# Side-chain replacements in a nanobody against an NTF2 family protein

Target, a nuclear transport factor 2 (NTF2) family protein from Alphaproteobacteria: MTDRNETTQLLEALEYRRVAALVAGDGAALDLLLHDGLVFSHTDGRVDDKPAYLARIRSGAVRYFDAVHVVRQVRVIADAAVVLAHLTMQAELADGLRQLNVVTLTVWAHAEGRWQMMAHQPTVVDVRPDDA

Starting nanobody: QVQLVESGGGLVQAGGSLRLSCTASGRNFRVLRMAWFRQAPGKEREFLATVNFITGTTYYMDSVKGRFTISRDKGKNTVYLQMDSLKPEDTAVYYCTAAVRSRRLREYWGQGTQVTVSS

Here is the predicted structure of the unmutated complex.
Amino acid sequence: MTDRNETTQLLEALEYRRVAALVAGDGAALDLLLHDGLVFSHTDGRVDDKPAYLARIRSGAVRYFDAVHVVRQVRVIADAAVVLAHLTMQAELADGLRQLNVVTLTVWAHAEGRWQMMAHQPTVVDVRPDDA
Amino acid sequence: QVQLVESGGGLVQAGGSLRLSCTASGRNFRVLRMAWFRQAPGKEREFLATVNFITGTTYYMDSVKGRFTISRDKGKNTVYLQMDSLKPEDTAVYYCTAAVRSRRLREYWGQGTQVTVSS
């Protein structure tokens, strides 16, 4: 019987591996973690499929660094999982640096003996005064 | 504004044990995740283990799995690293890190504690 605690721990570790690979610019590691049907939304509303997303990383069109990453929740339902995380990092593009501060919702699918990320949706986090 | 203080480093013979601790202190903060890294002379900094203060999940690199144990005390904002079966190649400066929420999610680092394992 598969322990739900073990599956939850695995998914948390995979989410950390994903961002570590992103910061390393490791397109091969990302390829293994990403589902072929990937839908990757960005904070500006742009949506990449897997080839478009990997091309940006592999080419160096964007470079990420200084990531701080915390998984907040993992929920597993059948062969799907939802991972809620908070992520801050910097993105370097040709036209300058951008600070990212997001809560991400990622969807993972289990197939062929492994979990791969199928969807990514960020929400920008603003710092508010007197945020009680 | 958050400070991390490591303790428990020192000199130990191969096969011995050490327990490191690291406490976060400051005002108006919440520890979300803590981790241990090490850096040996002339080498790059190496991630070792992490514990999520929210979920309780731990994760270890293969090089230390089974020999090192990370644990937390949420009430004290403290992380521990129990290091057993120490080897000379474990000699390094050990650093504590914390992902902390105050106004934003930020990462803080301790100044490090030396661990030296003699043969």
């Amino acid at each position: 019987m598969t322990d739900r605690n073990e599956t939850t721990q695995l998914l948390e570790a995979l989410e950390y591996r994903r961002v570590a690979a992103l910061v390393a610019g490791d397109g091969a590691a990302l390829d293994l973690l990403l589902h072929d049907g990937l839908v990757f939304s960005h904070t500006d509303g742009r949506v990449d499929d897997k080839p478009a997303y990997l091309a940006r990383i592999r080419s160096g069109a964007v470079r990420y660094f200084d990531a701080v990453h915390v998984v907040r929740q993992v929920r597993v339902i059948a062969d799907a999982a939802v991972v809620l995380a908070h992520l801050t990092m910097q993105a370097e593009l040709a036209d300058g640096l951008r600070q990212l501060n997001v809560v991400t919702l990622t969807v993972w699918a289990h197939a062929e003996g492994r979990w791969q990320m199928m969807a990514h949706q960020p929400t920008v986090v603003d710092v508010r005064p007197d945020d009680a | 504004q958050v400070q991390l203080v490591e303790s428990g480093g020192g000199l130990v013979q191969a096969g011995g044990s050490l327990r490191l601790s690291c406490t976060a202190s400051g005002r108006n903060f919440r520890v979300l995740r803590m981790a241990w890294f090490r850096q040996a002379p002339g080498k790059e900094r190496e991630f070792l283990a992490t514990v999520n203060f929210i979920t309780g999940t731990t994760y270890y690199m293969d090089s230390v799995k089974g020999r090192f144990t990370i644990s937390r005390d949420k009430g004290k904002n403290t992380v521990y690293l129990q290091m057993d079966s120490l080897k000379p190649e474990d000699t390094a400066v050990y650093y504590c890190t914390a992902a902390v929420r105050s106004r934003r999610l930020r990462e803080y680092w301790g100044q490090g504690t030396q661990v030296t394992v003699s043969s």

The target's site has a helical part, including Q9, E12, A13 and Y16, beside a strand surface that includes V68 through R72, H86 and T88. The nanobody's CDR2 loop lies mainly against the helix, CDR3 covers the strands, and CDR1 touches both. Residues are numbered sequentially along each chain, without an antibody numbering scheme.

All structures and binding effects here are computed, and none has been checked by experiment. Every replacement is in the binder, and each variant is built from and compared with the best design so far.

## CDR1 and CDR3 along the strands

What do R33Q and L105I do together? The binder's R33 rests on target Y16 and hydrogen-bonds to the backbone of H69, while L105 sits against target V68, V70, H86 and T88.

Result: The variant ranks far lower, and no reliable complex is predicted. Isoleucine branches nearer the backbone than leucine and may fit this patch poorly, but the effects of the two replacements cannot be separated.

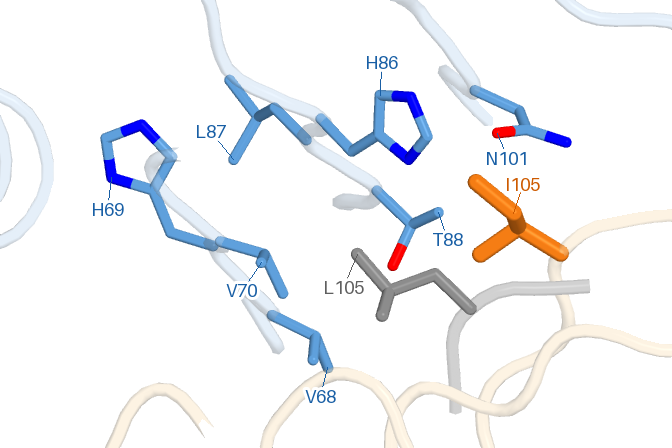
L105I near target V68, V70, H86 and T88, with the old side chain in gray, the new one in orange and target residues in blue. Throughout, dashed lines are the polar contacts of just the one model drawn; a bond that most other predictions lack is treated as absent in the text.

How does E107D fare? It removes one carbon from a CDR3 glutamate that lies against target V68.

Result: It is predicted to weaken binding greatly, leaving the nanobody's placement uncertain. The charge is unchanged, so reach or loop shape may matter, though one contact hardly explains so large a drop.

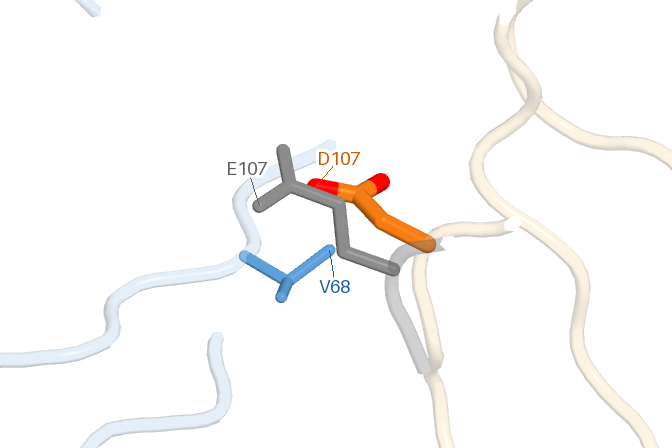
E107D beside target V68.

What happens with two histidines in CDR3, R104H and E107H? Binder R104 touches target V127, and E107 touches V68.

Result: This pair scores far below the starting design, with no dependable binding arrangement. Two flexible, charged side chains become compact, mostly neutral rings, and either could disturb the loop.

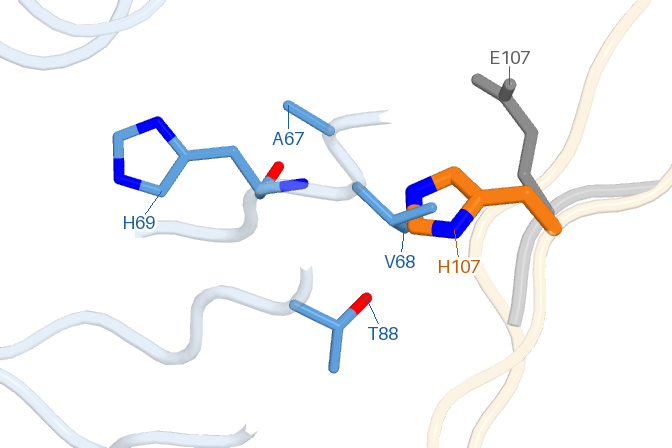
E107H overlaid on the earlier design's pose, near target A67, V68, H69 and T88.

## CDR2 at the helix

What is the effect of Y59F? It removes the hydroxyl from a binder ring that lies on target A13.

Result: The variant ranks far lower and cannot be placed on the target with confidence. The tyrosine makes no modeled hydrogen bond to the target, so the contacts leave this unexplained.

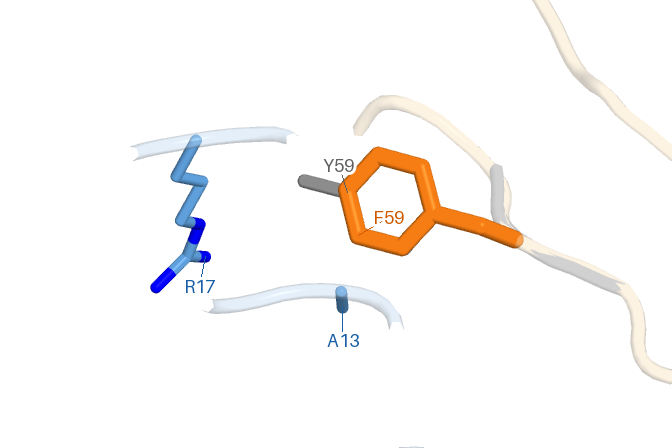
Y59F laid onto the earlier design's pose, beside target A13 and R17.

What if Y59F comes with R104S? These positions touch target A13 and V127, respectively.

Result: Predicted binding is again much weaker, with no trustworthy complex. Y59F alone already does this in the starting design, so little can be learned about the serine.

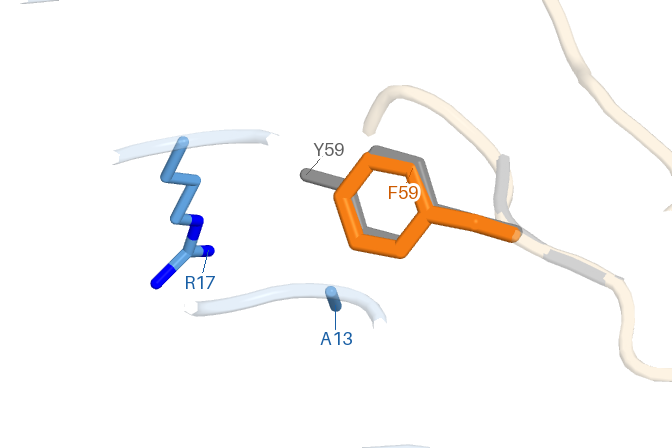
Y59F from the paired variant, overlaid on the earlier pose near target A13 and R17.

How do T57R and R104Y compare with the starting residues? Binder T57 nestles against target Q9 and E12 and hydrogen-bonds to E12, while R104 meets V127.

Result: The variant scores far below the start, and its docking is unresolved. Arginine complements the charge of E12, but it may be too long for a place that holds threonine. The tyrosine could also contribute.

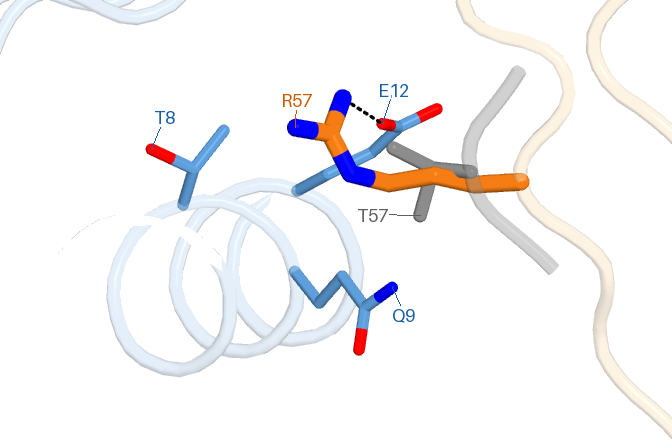
T57R next to target T8, Q9 and E12.

What does N52H do? The binder's N52 lies against target E12 and hydrogen-bonds to E12, Y16 and the backbone of V71.

Result: It is predicted to weaken binding sharply, and no convincing complex emerges. The small amide links helix and strand, and a bulkier ring probably cannot meet the same partners at suitable angles.

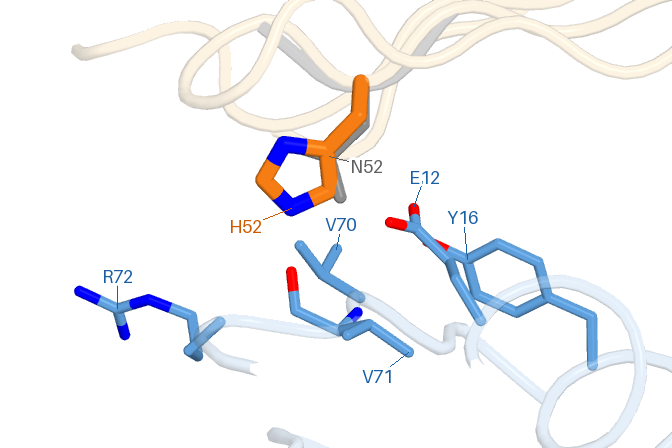
N52H superimposed on the earlier pose, among target E12, Y16, V70, V71 and R72.

Where does the pair T57M and R106E rank? Binder T57 contacts target Q9 and E12, whereas R106 in CDR3 only grazes V68.

Result: It ranks far lower, without a reliable placement. Methionine cannot supply threonine's hydrogen bond to E12, which is a plausible cost, although reversing the charge at 106 may also matter.

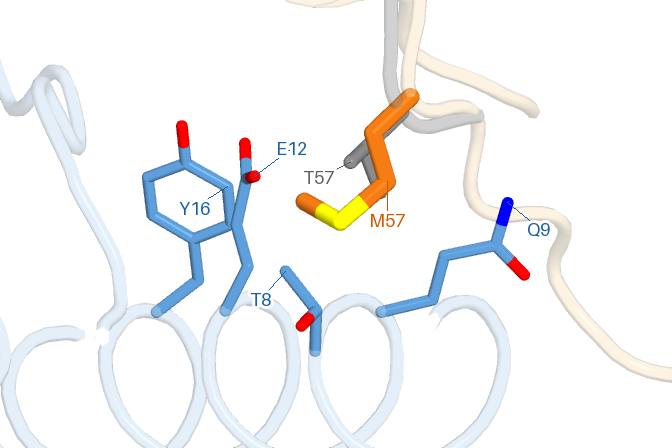
T57M laid onto the earlier pose, near target T8, Q9, E12 and Y16.

## The CDR1 and CDR3 contacts around V70 and V127

What follows from R33L alone? It puts a purely hydrocarbon side chain where the binder's arginine meets target Y16 and the H69 backbone.

Result: The variant scores far below the start and has no well-defined position on the target. Leucine has no side-chain hydrogen-bond donor, which suggests that this position needs a polar group.

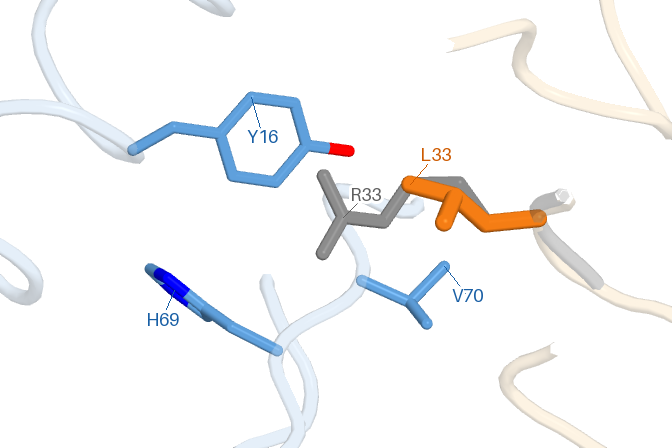
R33L overlaid on the earlier pose, beside target Y16, H69 and V70.

And R104Y by itself? An aromatic ring takes the place of the binder arginine that touches target V127.

Result: It ranks lower, though a complex is still predicted. Y104 keeps the V127 contact and binder R101 gains one with H86, but binder R33 no longer rests on Y16, hinting at a shift across the interface. The drop is smaller than with T57R added, so T57R probably carries a cost of its own.

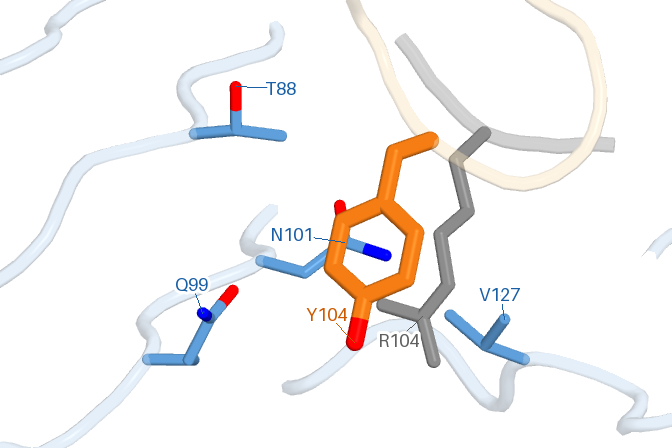
R104Y among target T88, Q99, N101 and V127.

What happens when leucine and isoleucine trade places, in L32I and I54L? Binder L32 lies on target V70, and I54 in CDR2 lies on R72.

Result: Predicted binding weakens greatly, and the complex becomes uncertain. Both positions stay hydrophobic, so altered branching is a possible cause, but neither replacement can be singled out.

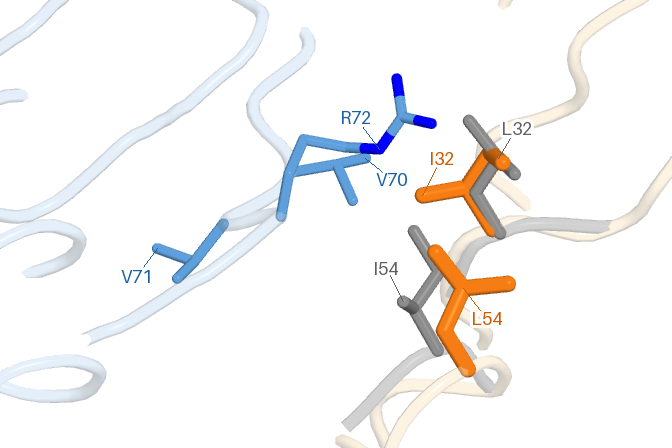
L32I and I54L superimposed on the earlier pose, near target V70, V71 and R72.

How does L32E fare? It puts a negative charge at the binder position that rests on target V70.

Result: The variant ranks higher and becomes the best design so far. E32 still lies on V70 and adds a salt bridge to target R72, while binder L105 picks up a contact with H69. Glutamate likely suits this spot because its carbon stem covers the valine while its tip pairs with the arginine.

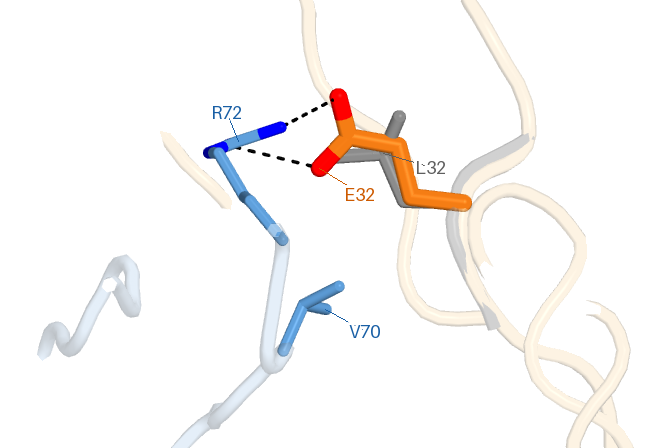
L32E beside target V70 and R72.

## The helix face and the surroundings of R72

With E32 in place, what do T57N and Y59F do? Binder T57 touches target Q9 and E12 and hydrogen-bonds to E12, while Y59 has no consistent target contact in this design.

Result: The pair is predicted to strengthen binding, and both replacements are carried forward. N57 keeps the threonine's contacts, F59 lies across Q9, E12, A13 and Y16, and the backbone of binder T58 hydrogen-bonds to Q9. CDR2 appears to sit more snugly on the helix. Y59F alone ranks far lower in the starting design, so its effect seems to depend on N57, E32 or both.

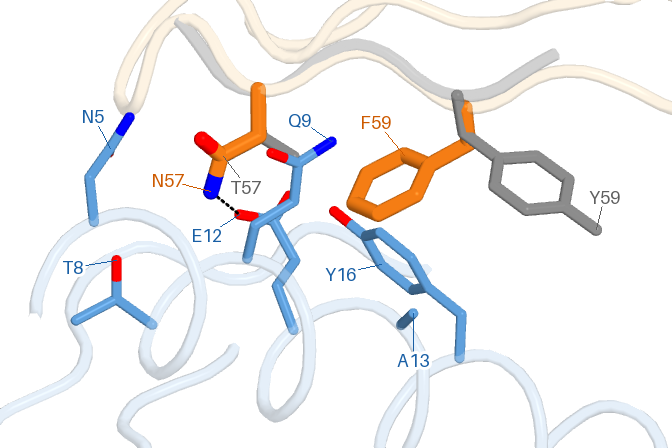
T57N and Y59F against target N5, T8, Q9, E12, A13 and Y16.

What comes of I54L with R103Y? Binder I54 rests on target R72, and R103 in CDR3 lies against target D131 and forms a salt bridge with it.

Result: The variant ranks about level with the best design so far, and neither replacement is kept. L54 still touches R72. Y103 gives up D131, touches V127 and hydrogen-bonds through its backbone to target N101. Binder R101 gains a contact with H86, and R104 gains one with T88 and a hydrogen bond to Q99, while E107 leaves V68. These gains and losses may roughly cancel.

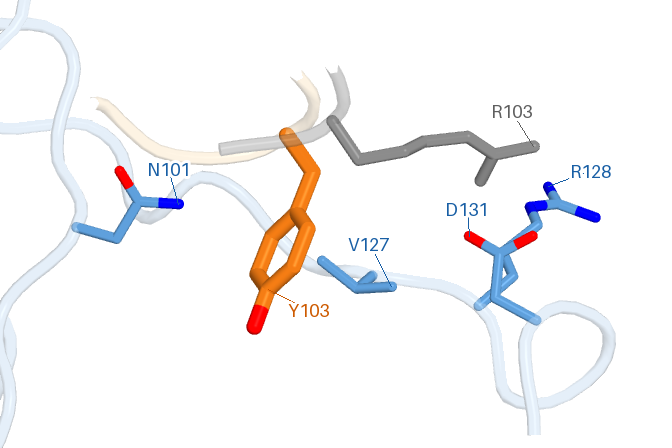
R103Y near target N101, V127, R128 and D131.

What is the effect of R33Q with R101L? Binder R33 meets target Y16 and the H69 backbone, while binder R101 places a positive charge near the target's positive R72.

Result: The variant scores above the best design so far, and both replacements are kept. Q33 hydrogen-bonds to Y16, L101 only brushes R72 and H86, and binder T55 now lies against E12. This comes despite L105 losing its H69 contact and its backbone hydrogen bond to T88, and E107 leaving V68. Relief of charge repulsion and the new bond to Y16 are both plausible causes. Evidently the drop seen with R33Q and L105I does not rule out glutamine at 33.

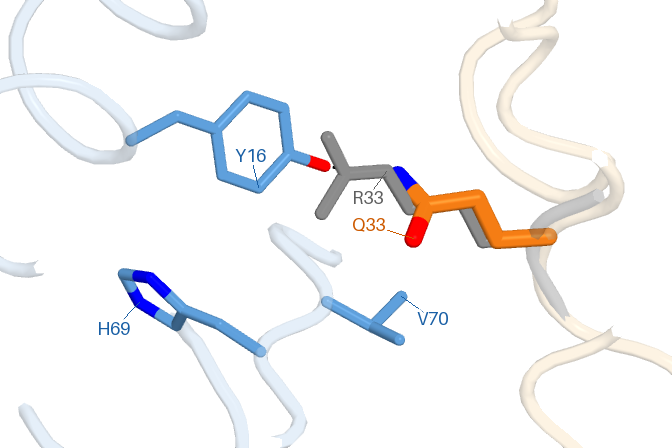
R33Q beside target Y16, H69 and V70.

## What the target favors

The best design overall carries L32E, R33Q, T57N, Y59F and R101L. It ranks far higher than the start, and its interface is predicted with confidence.

Final nanobody: QVQLVESGGGLVQAGGSLRLSCTASGRNFRVEQMAWFRQAPGKEREFLATVNFITGNTFYMDSVKGRFTISRDKGKNTVYLQMDSLKPEDTAVYYCTAAVLSRRLREYWGQGTQVTVSS

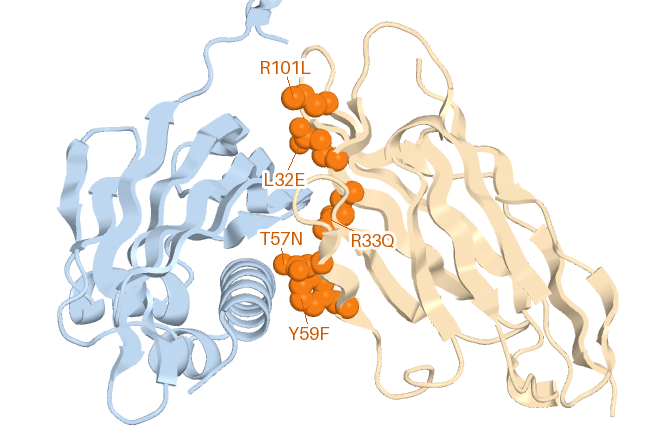
The whole final complex, with the target in pale blue, the binder in pale orange and side chains that differ from the start as orange spheres.

On the helix, the predictions favor small polar groups around target E12, supplied by binder N52, T55 and N57. N52 also ties Y16 to the V71 backbone. Position 33 suits a side chain that can hydrogen-bond, such as glutamine reaching Y16. Phenylalanine at 59 covers the helix well in the company of N57 and E32.

On the strands, they favor an acid at binder position 32 that lies on V70 and pairs with R72, a hydrophobic residue at 54 against R72, and leucine at 105 over V68, V70 and H86. Limiting positive charge near R72 also looks useful, although R101L is never tested alone and binder R30 remains close by.

The predictions argue against histidine at 52, leucine at 33, tyrosine at 104 and aspartate at 107, each tested alone in the starting design. Long side chains at 57 also look unfavorable, though they appear only in pairs. Even conservative replacements need to be judged together with the rest of the binder.